Case Study: A Nanobody on a Tyrosine-Rich, Acidic Surface

The target is an IrrE N-terminal-like domain-containing protein, and the binder, a nanobody, covers a surface on it that is both aromatic and acidic. A loop at its centre, Glu99 to Tyr102, is flanked by helical residues: Tyr97 and Phe98 on one side, Glu104 and Asp105 on the other. Around these lie Glu3 and Tyr4 near the start of the chain, Glu110 and Ser114 on a further helix, and Tyr132 and Tyr133 near the end. Such a surface offers carboxylates for positive charges, tyrosine rings for flat contacts, and exposed loop backbone for hydrogen bonds.

Target sequence: MNEYLKAVLNWGFEQGVGYQLCYRLSPVTPSGSNPKSKTVVINMNWHDPAQLPYQAAHEIGHVLNQDSGSLYMFTPSKVRYEGEANKRAIDILVPIYFEDVYPEDANIQEFLDSFHIPEKMRDWATDSIRKYYA

Starting binder sequence: DVQLVESGGGVVQPGGSLRLSCVASGYTVSERTTGWYRQAPGKEREKVAHILKYGPASYADSAKGRFTISRDESKNTVYLQMNSLRPEDTAAYYCRANDKKLNTSYWGQGTLVTVSS

This is the structural model for those sequences.
């Protein structure tokens, strides 16, 4: 198992989020989450293995965000939920990735490339890295 | 307690190759960010490459496409494969291991690389 994936899943477990590893899903089936059971399902057959830690952190984000109780009172926008889960995923990954990296050696492009994080998240990642080192 | 011993330096013609080795003791090479730095006479020490705890590598612009950092956990060793060497690569090369928890780094004694025609 990818060490970053293991670290993300361990972090989620410490937050009360369980996980299941699926090896028989289609290579194009995204990982998922079940907020009611506080569980994420990781497609270990995903066609882009480098992205798995980001997928796992994203799905953990869905579970944690829905524990705020706002889901029961609103018809949430899918775009807003996905945007917030992406932000949470980056906030989870940053401390894990930069644990033993001094600020002068931190490189945002390498962080994004390591997990195949979309370029649209660059500004949020920049802010998250700055807050981590503050 | 932590010690780093570099080897593999030498004299090589332009376009040649060398493989530097950094044998670590006092820690396991997968526990820490480990990197290669170099210092030419009269210049500041500069990063060449590092490899993170879990494997991602980073390279200075001058090294990209020519140098490859790697590690072998069974030998507790970090390597720098240097290809297409140029005279401007002439420097003392040093291995560094981070210890961000203690806000320090460990350095080896260095190995000399000379690229000359």
């Amino acid at each position: 198992m990818n060490e970053y994936l293991k670290a993300v899943l361990n972090w989620g477990f410490e937050q009360g989020v369980g996980y299941q590893l699926c090896y028989r899903l289609s290579p194009v089936t995204p990982s998922g989450s079940n907020p009611k059971s506080k569980t994420v399902v990781i497609n270990m057959n995903w066609h882009d293995p480098a992205q798995l830690p980001y997928q796992a952190a994203h799905e953990i984000g869905h579970v944690l965000n829905q524990d705020s109780g706002s889901l029961y009172m609103f018809t949430p926008s899918k775009v807003r939920y996905e945007g917030e889960a992406n932000k949470r995923a980056i906030d989870i990954l940053v401390p894990i990735y930069f644990e033993d990296v001094y600020p002068e050696d931190a490189n945002i492009q390498e962080f994004l490339d390591s997990f195949h994080i979309p370029e649209k998240m660059r500004d949020w990642a920049t802010d998250s890295i700055r807050k981590y080192y503050a | 307690d932590v010690q780093l011993v570099e080897s593999g330096g030498g004299v090589v013609q332009p376009g040649g190759s060398l493989r530097l080795s950094c044998v670590a003791s006092g820690y396991t090479v997968s526990e820490r960010t480990t990197g290669w730095y170099r210092q030419a006479p009269g210049k500041e020490r500069e990063k060449v490459a590092h490899i993170l705890k879990y494997g991602p590598a980073s390279y200075a612009d001058s090294a990209k496409g020519r140098f490859t950092i790697s590690r072998d956990e069974s030998k507790n060793t970090v390597y720098l494969q240097m290809n297409s060497l140029r005279p401007e690569d002439t420097a003392a090369y040093y291995c560094r291991a981070n210890d961000k928890k203690l806000n320090t780094s460990y350095w080896g004694q260095g190995t000399l690389v000379t690229v000359s025609s």

Residues are numbered sequentially along each chain, not by an antibody scheme. In the starting design, the binder's CDR1 contributes Thr33, which holds the target's Asp100. CDR2 contributes Leu52, Lys53, Tyr54, Pro56 and Ser58, which reach Tyr97, Glu99, Tyr4 and Glu110 among others. CDR3 contributes Arg96, Asn98, Asp99, Lys100 and Thr104, gathered around the loop and Asp105. Framework Lys47 also pairs with Asp105. The structures and the binding effects are all computed, not measured, and may be wrong. Each mutant is compared with the working design, the best found so far, and an edit is kept only if it is predicted to improve on it.

The first mutant carries Asp99Met, in CDR3. This edit is predicted to render the binder less sticky toward the target, and it is dropped. In the working design, the backbone of Asp99 hydrogen-bonds to the target's Tyr102; Met99 only grazes that residue. The side-chain hydrogen bond from Thr33 to the Asp100 backbone, the Lys47 salt bridge to Asp105 and the contact of Leu52 with Val101 also disappear. The loss probably reflects this wider loosening around the loop.

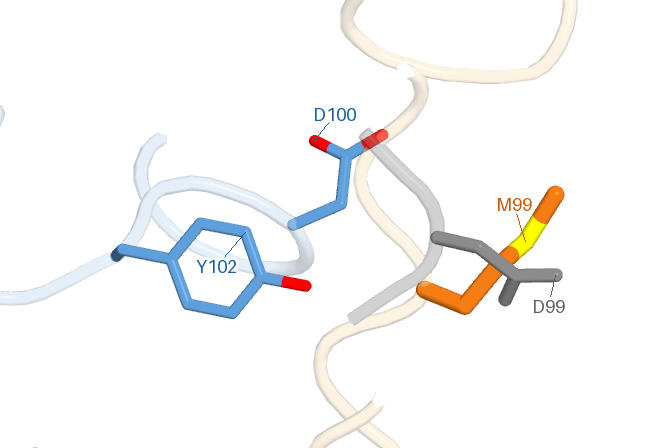
Asp99Met beside the target's Asp100 and Tyr102, with the old side chain in gray, the new one in orange and the target's residues in blue. Dashes in these pictures mark polar contacts in a single prediction; a bond that most other predictions lack is treated as absent in the text.

With Tyr54Ser, in CDR2, the binder is predicted to bind the target much less tightly, so Tyr54 stays. Tyr54 lies against the target's Glu3 and Tyr4. For the serine mutant, the model does not settle on a trustworthy placement, so no new contacts can be read. A likely reason for the drop is size: serine is too small to replace the broad aromatic face of tyrosine.

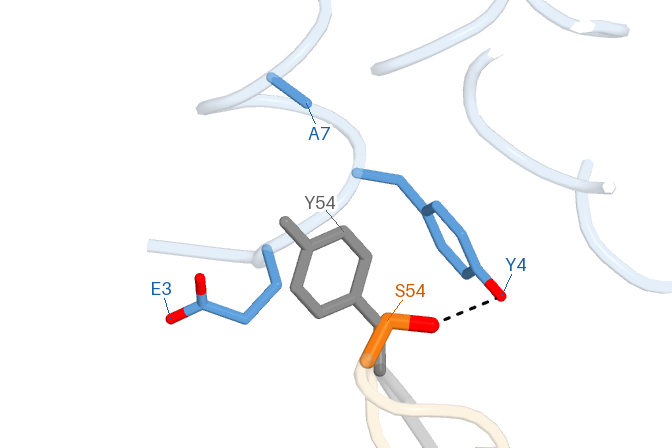
Tyr54Ser near the target's Glu3, Tyr4 and Ala7.

When Arg32Lys is applied in CDR1, contact with the target is expected to weaken, and Arg32 is retained. Both side chains are positively charged, and both make only marginal contact with Asp100. Elsewhere, Asn98 gains a contact with Asp100, while the Lys47 salt bridge, the Leu52 contact with Val101 and the Pro56 contact with Tyr97 are lost. The edited residue's own contacts do not explain the result.

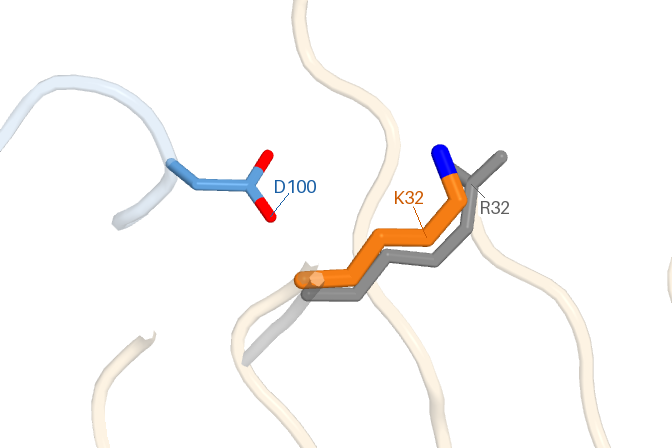
Arg32Lys near the target's Asp100.

The predicted grip of the Asn103Asp variant, edited in CDR3, neither tightens nor loosens, and the working design is left unchanged. Residue 103 sits at the edge, brushing Tyr102 before and after. Lys100 gains a contact with Glu99, while Lys47 loses its salt bridge to Asp105. A peripheral position probably has little influence, even when the edit adds a negative charge.

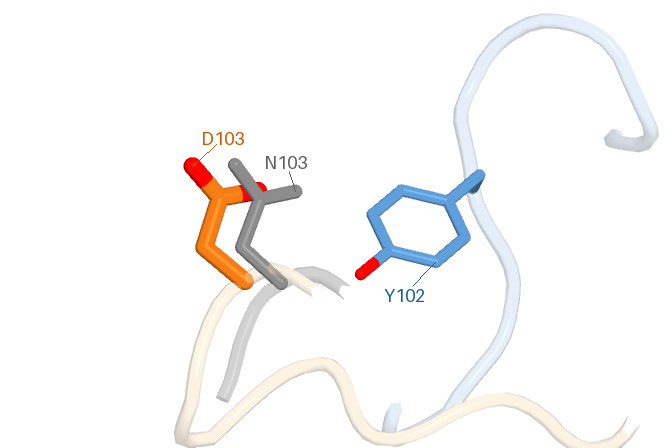
Asn103Asp near the target's Tyr102.

The complex between the target and the Ala57Tyr variant, edited in CDR2, is predicted to bind less tightly than the working design, which keeps Ala57. Despite its much larger side chain, Tyr57 touches Glu110 no more than Ala57 does. The one listed loss is distant: the backbone hydrogen bond from Asp99 to Tyr102. The contacts give no clear reason for the decline.

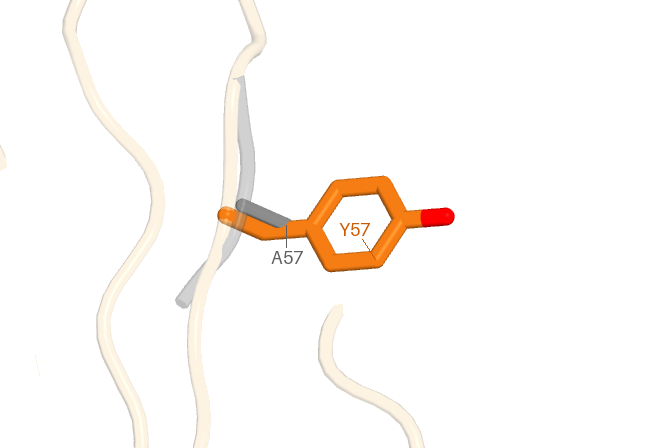
Ala57Tyr, with no target residue close enough to be drawn.

Lys100Tyr, in CDR3, is predicted to render the binder far less sticky toward the target, and the edit is rejected. Lys100 is a hub: its side chain hydrogen-bonds to the backbones of Phe98 and Glu99 and to Tyr132, its backbone hydrogen-bonds to Asp100, and it rests against Asp100 and Tyr102. No reliable placement emerges for the tyrosine mutant. Tyrosine lacks lysine's positive charge, which plausibly matters beside these acidic residues.

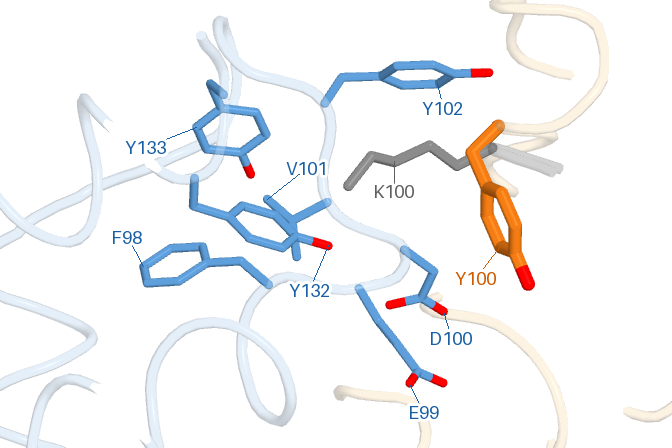
Lys100Tyr among the target's Phe98, Glu99, Asp100, Val101, Tyr102, Tyr132 and Tyr133.

With Pro56Ile, in CDR2, the binder is predicted to bind the target less tightly, and Pro56 remains. Proline touches both Tyr4 and Tyr97; isoleucine keeps only Tyr4. The Lys47 salt bridge and the Leu52 contact with Val101 go as well. Isoleucine is also hydrophobic, so greasiness alone does not seem to be enough here.

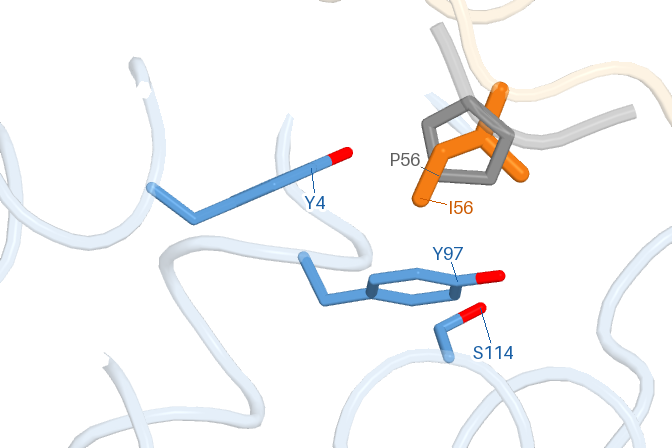
Pro56Ile near the target's Tyr4, Tyr97 and Ser114.

When Pro56Gly is applied at the same position, contact with the target is expected to weaken severely, and the working design again keeps proline. Gly56 only skims Tyr4 and no longer reaches Tyr97, and Leu52 loses Val101. Glycine has no side chain to fill the space between the two tyrosines, which probably contributes to the loss.

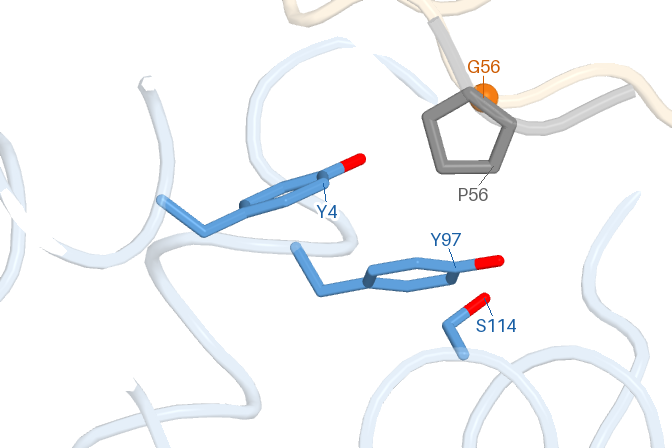
Pro56Gly near the target's Tyr4, Tyr97 and Ser114.

The grip of the Thr33Ile variant, edited in CDR1, is predicted to loosen greatly, so Thr33 stays. Thr33 hydrogen-bonds to Asp100 through its backbone and to the Asp100 backbone through its side chain. Ile33 makes neither bond and just brushes Asp100 and Val101. New contacts from the binder's Arg96 and Leu102 do not make up for this, and Leu52, Pro56 and Lys100 each lose a contact. Isoleucine's side chain cannot hydrogen-bond, which fits the result.

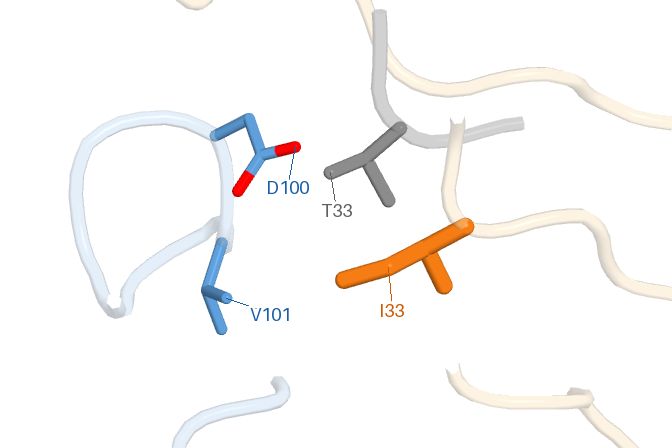
Thr33Ile near the target's Asp100 and Val101.

The complex between the target and the Tyr54Pro variant is predicted to bind far less tightly than the working design, which retains Tyr54. The tyrosine's contacts with Glu3 and Tyr4 are again the ones at stake, and again the model finds no dependable placement for the mutant. Like serine, proline lacks an aromatic ring, and that shared absence may underlie both losses.

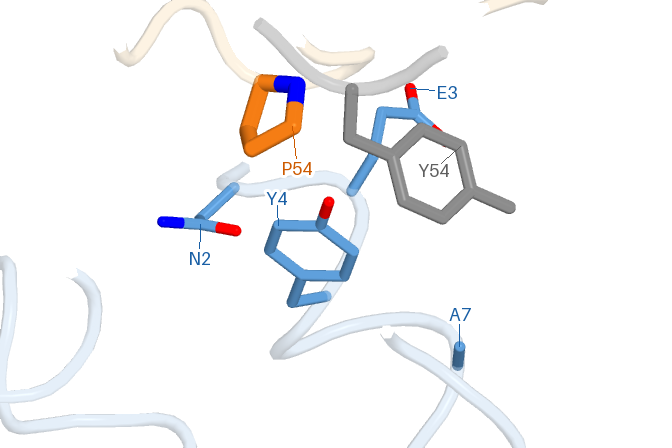
Tyr54Pro near the target's Asn2, Glu3, Tyr4 and Ala7.

Ser58Phe, in CDR2, is predicted to render the binder less sticky toward the target, and it is not adopted. Ser58 hydrogen-bonds to Glu110; Phe58 leans against Glu110 instead. Pro56 also loses Tyr97, and Lys100 loses its hydrogen bond to the Glu99 backbone. Exchanging a polar partner for a greasy one beside a carboxylate is a plausible cause.

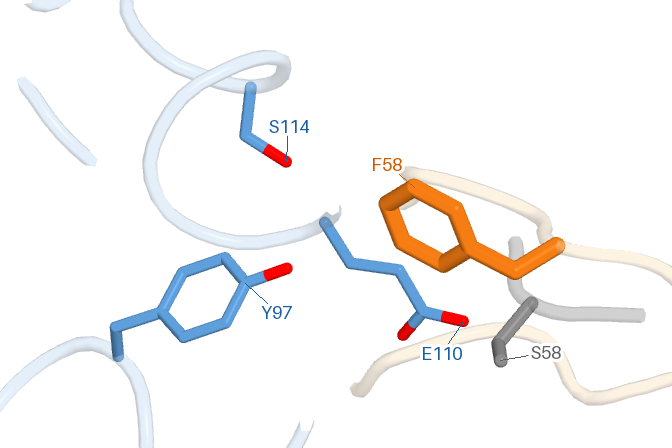
Ser58Phe near the target's Tyr97, Glu110 and Ser114.

With Lys100Arg, the binder is predicted to bind the target more tightly, and the edit is carried forward: the working design now has Arg100. Arginine keeps every contact listed for lysine, including the hydrogen bonds to the backbones of Phe98 and Glu99 and to Tyr132, and adds contacts with Val101 and Tyr133. Its larger, still positively charged end group probably lets it cover more of this aromatic, acidic pocket.

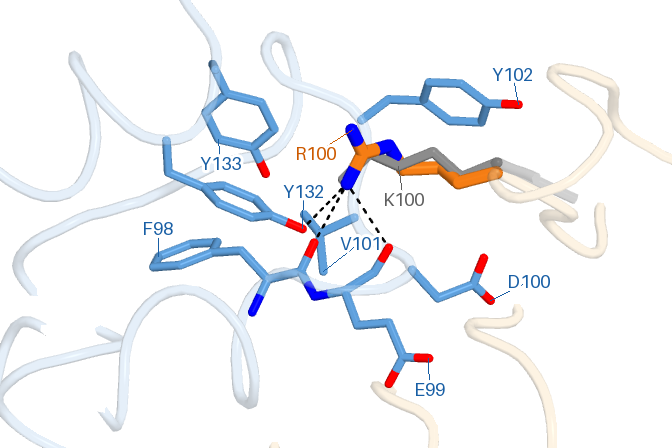
Lys100Arg among the target's Phe98, Glu99, Asp100, Val101, Tyr102, Tyr132 and Tyr133.

When Thr33His is applied to this new working design, contact with the target is expected to weaken greatly, and Thr33 is kept. The threonine's hydrogen bonds to Asp100 are in place beforehand; afterward, the model offers no placement worth trusting. Histidine can hydrogen-bond, so polarity alone does not appear sufficient. Its bulk may be the difficulty.

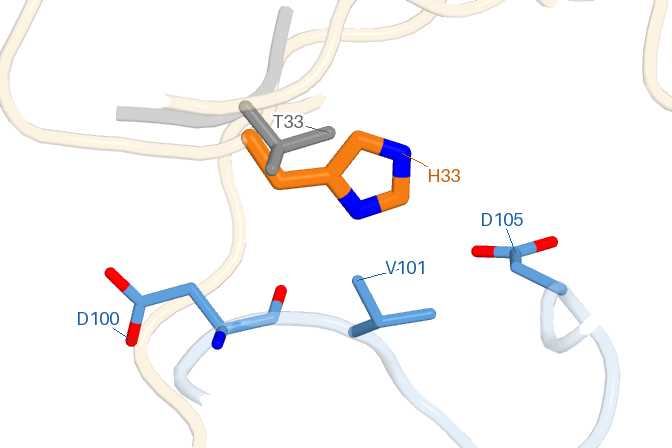
Thr33His near the target's Asp100, Val101 and Asp105.

The grip of the Arg96Met variant, edited in CDR3, is predicted to loosen greatly, and Arg96 is retained. Arg96 forms a salt bridge with Asp105 and lies against Tyr102. The mutant has no reliable predicted placement. Methionine is uncharged and cannot form that salt bridge, which is the likeliest reason for the drop.

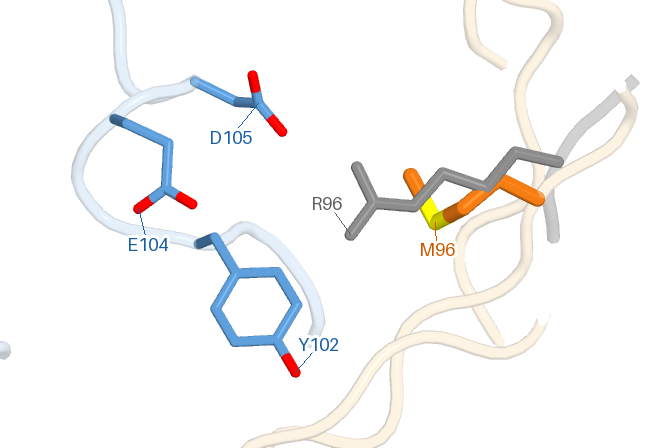
Arg96Met near the target's Tyr102, Glu104 and Asp105.

The complex between the target and the Pro56Arg variant is predicted to bind far less tightly than the working design, so proline stays once more. Here Pro56 touches Tyr4. Arg56 turns to Tyr97 and Ser114 instead, with a hydrogen bond to Ser114, and binder residues His50 and Tyr54 gain contacts, while Lys47 loses its salt bridge. The contact list looks richer, yet the prediction is much poorer, and the contacts do not explain why.

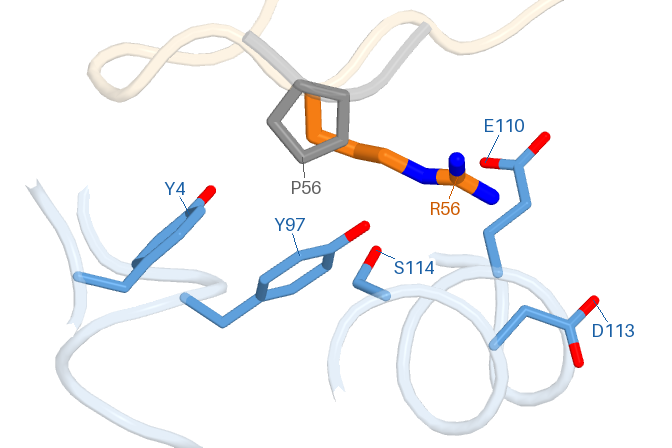
Pro56Arg near the target's Tyr4, Tyr97, Glu110, Asp113 and Ser114.

Leu52Gln, in CDR2, is predicted to render the binder stickier toward the target, and the edit joins Arg100 in the working design. Leu52 rests against Tyr97 and Val101. Gln52 keeps both contacts and adds a side-chain hydrogen bond to the Tyr97 backbone. That added polar contact probably outweighs the loss of the Lys47 salt bridge to Asp105.

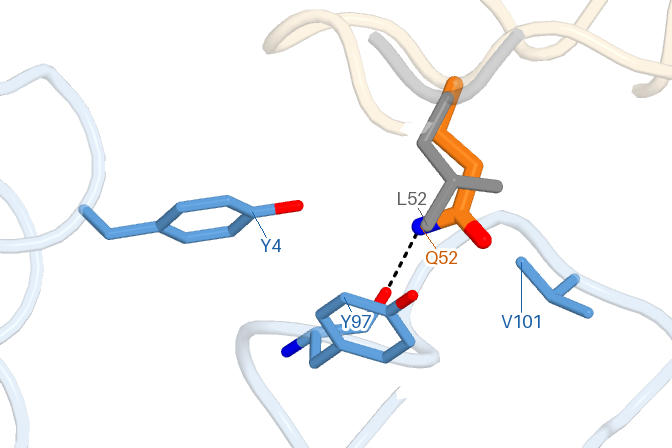
Leu52Gln near the target's Tyr4, Tyr97 and Val101.

This last working design is the overall best. It differs from the start by Lys100Arg and Leu52Gln, and is predicted to bind far more tightly.

Final binder sequence: DVQLVESGGGVVQPGGSLRLSCVASGYTVSERTTGWYRQAPGKEREKVAHIQKYGPASYADSAKGRFTISRDESKNTVYLQMNSLRPEDTAAYYCRANDRKLNTSYWGQGTLVTVSS

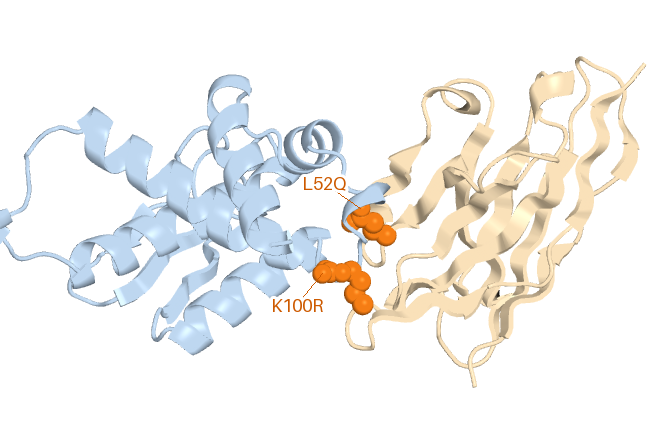
The whole final complex, with the target in pale blue, the binder in pale orange and the side chains of Arg100 and Gln52 as orange spheres.

What this target wants from a binder, as far as the predictions go, is a positive charge at the loop, a tyrosine against Tyr4, and compact, well-matched residues between them. Position 100 matters most clearly: a long, positively charged side chain is favored, arginine over lysine, and tyrosine is strongly disfavored. Position 96 favors arginine, facing Asp105, over uncharged methionine. Position 33 favors threonine, small and able to hydrogen-bond, over both isoleucine and histidine.

In CDR2, position 54 favors tyrosine over serine or proline, though no other aromatic residue is tested. Position 56 favors proline over isoleucine, glycine and arginine, so neither added bulk, lost bulk nor added charge helps. Position 52 favors glutamine, which combines contact with Tyr97 and Val101 with a hydrogen bond. Position 58 favors serine over phenylalanine beside Glu110.

The preferences for Asp99, Arg32 and Ala57 each rest on a single, poorly explained comparison, and position 103 seems tolerant. The Lys47 salt bridge is a weak guide, since it vanishes in mutants predicted to be worse, equal and better alike. The predictions therefore favor avoiding greasy replacements where a residue hydrogen-bonds or pairs with an acid, and avoiding the assumption that more contacts mean tighter binding.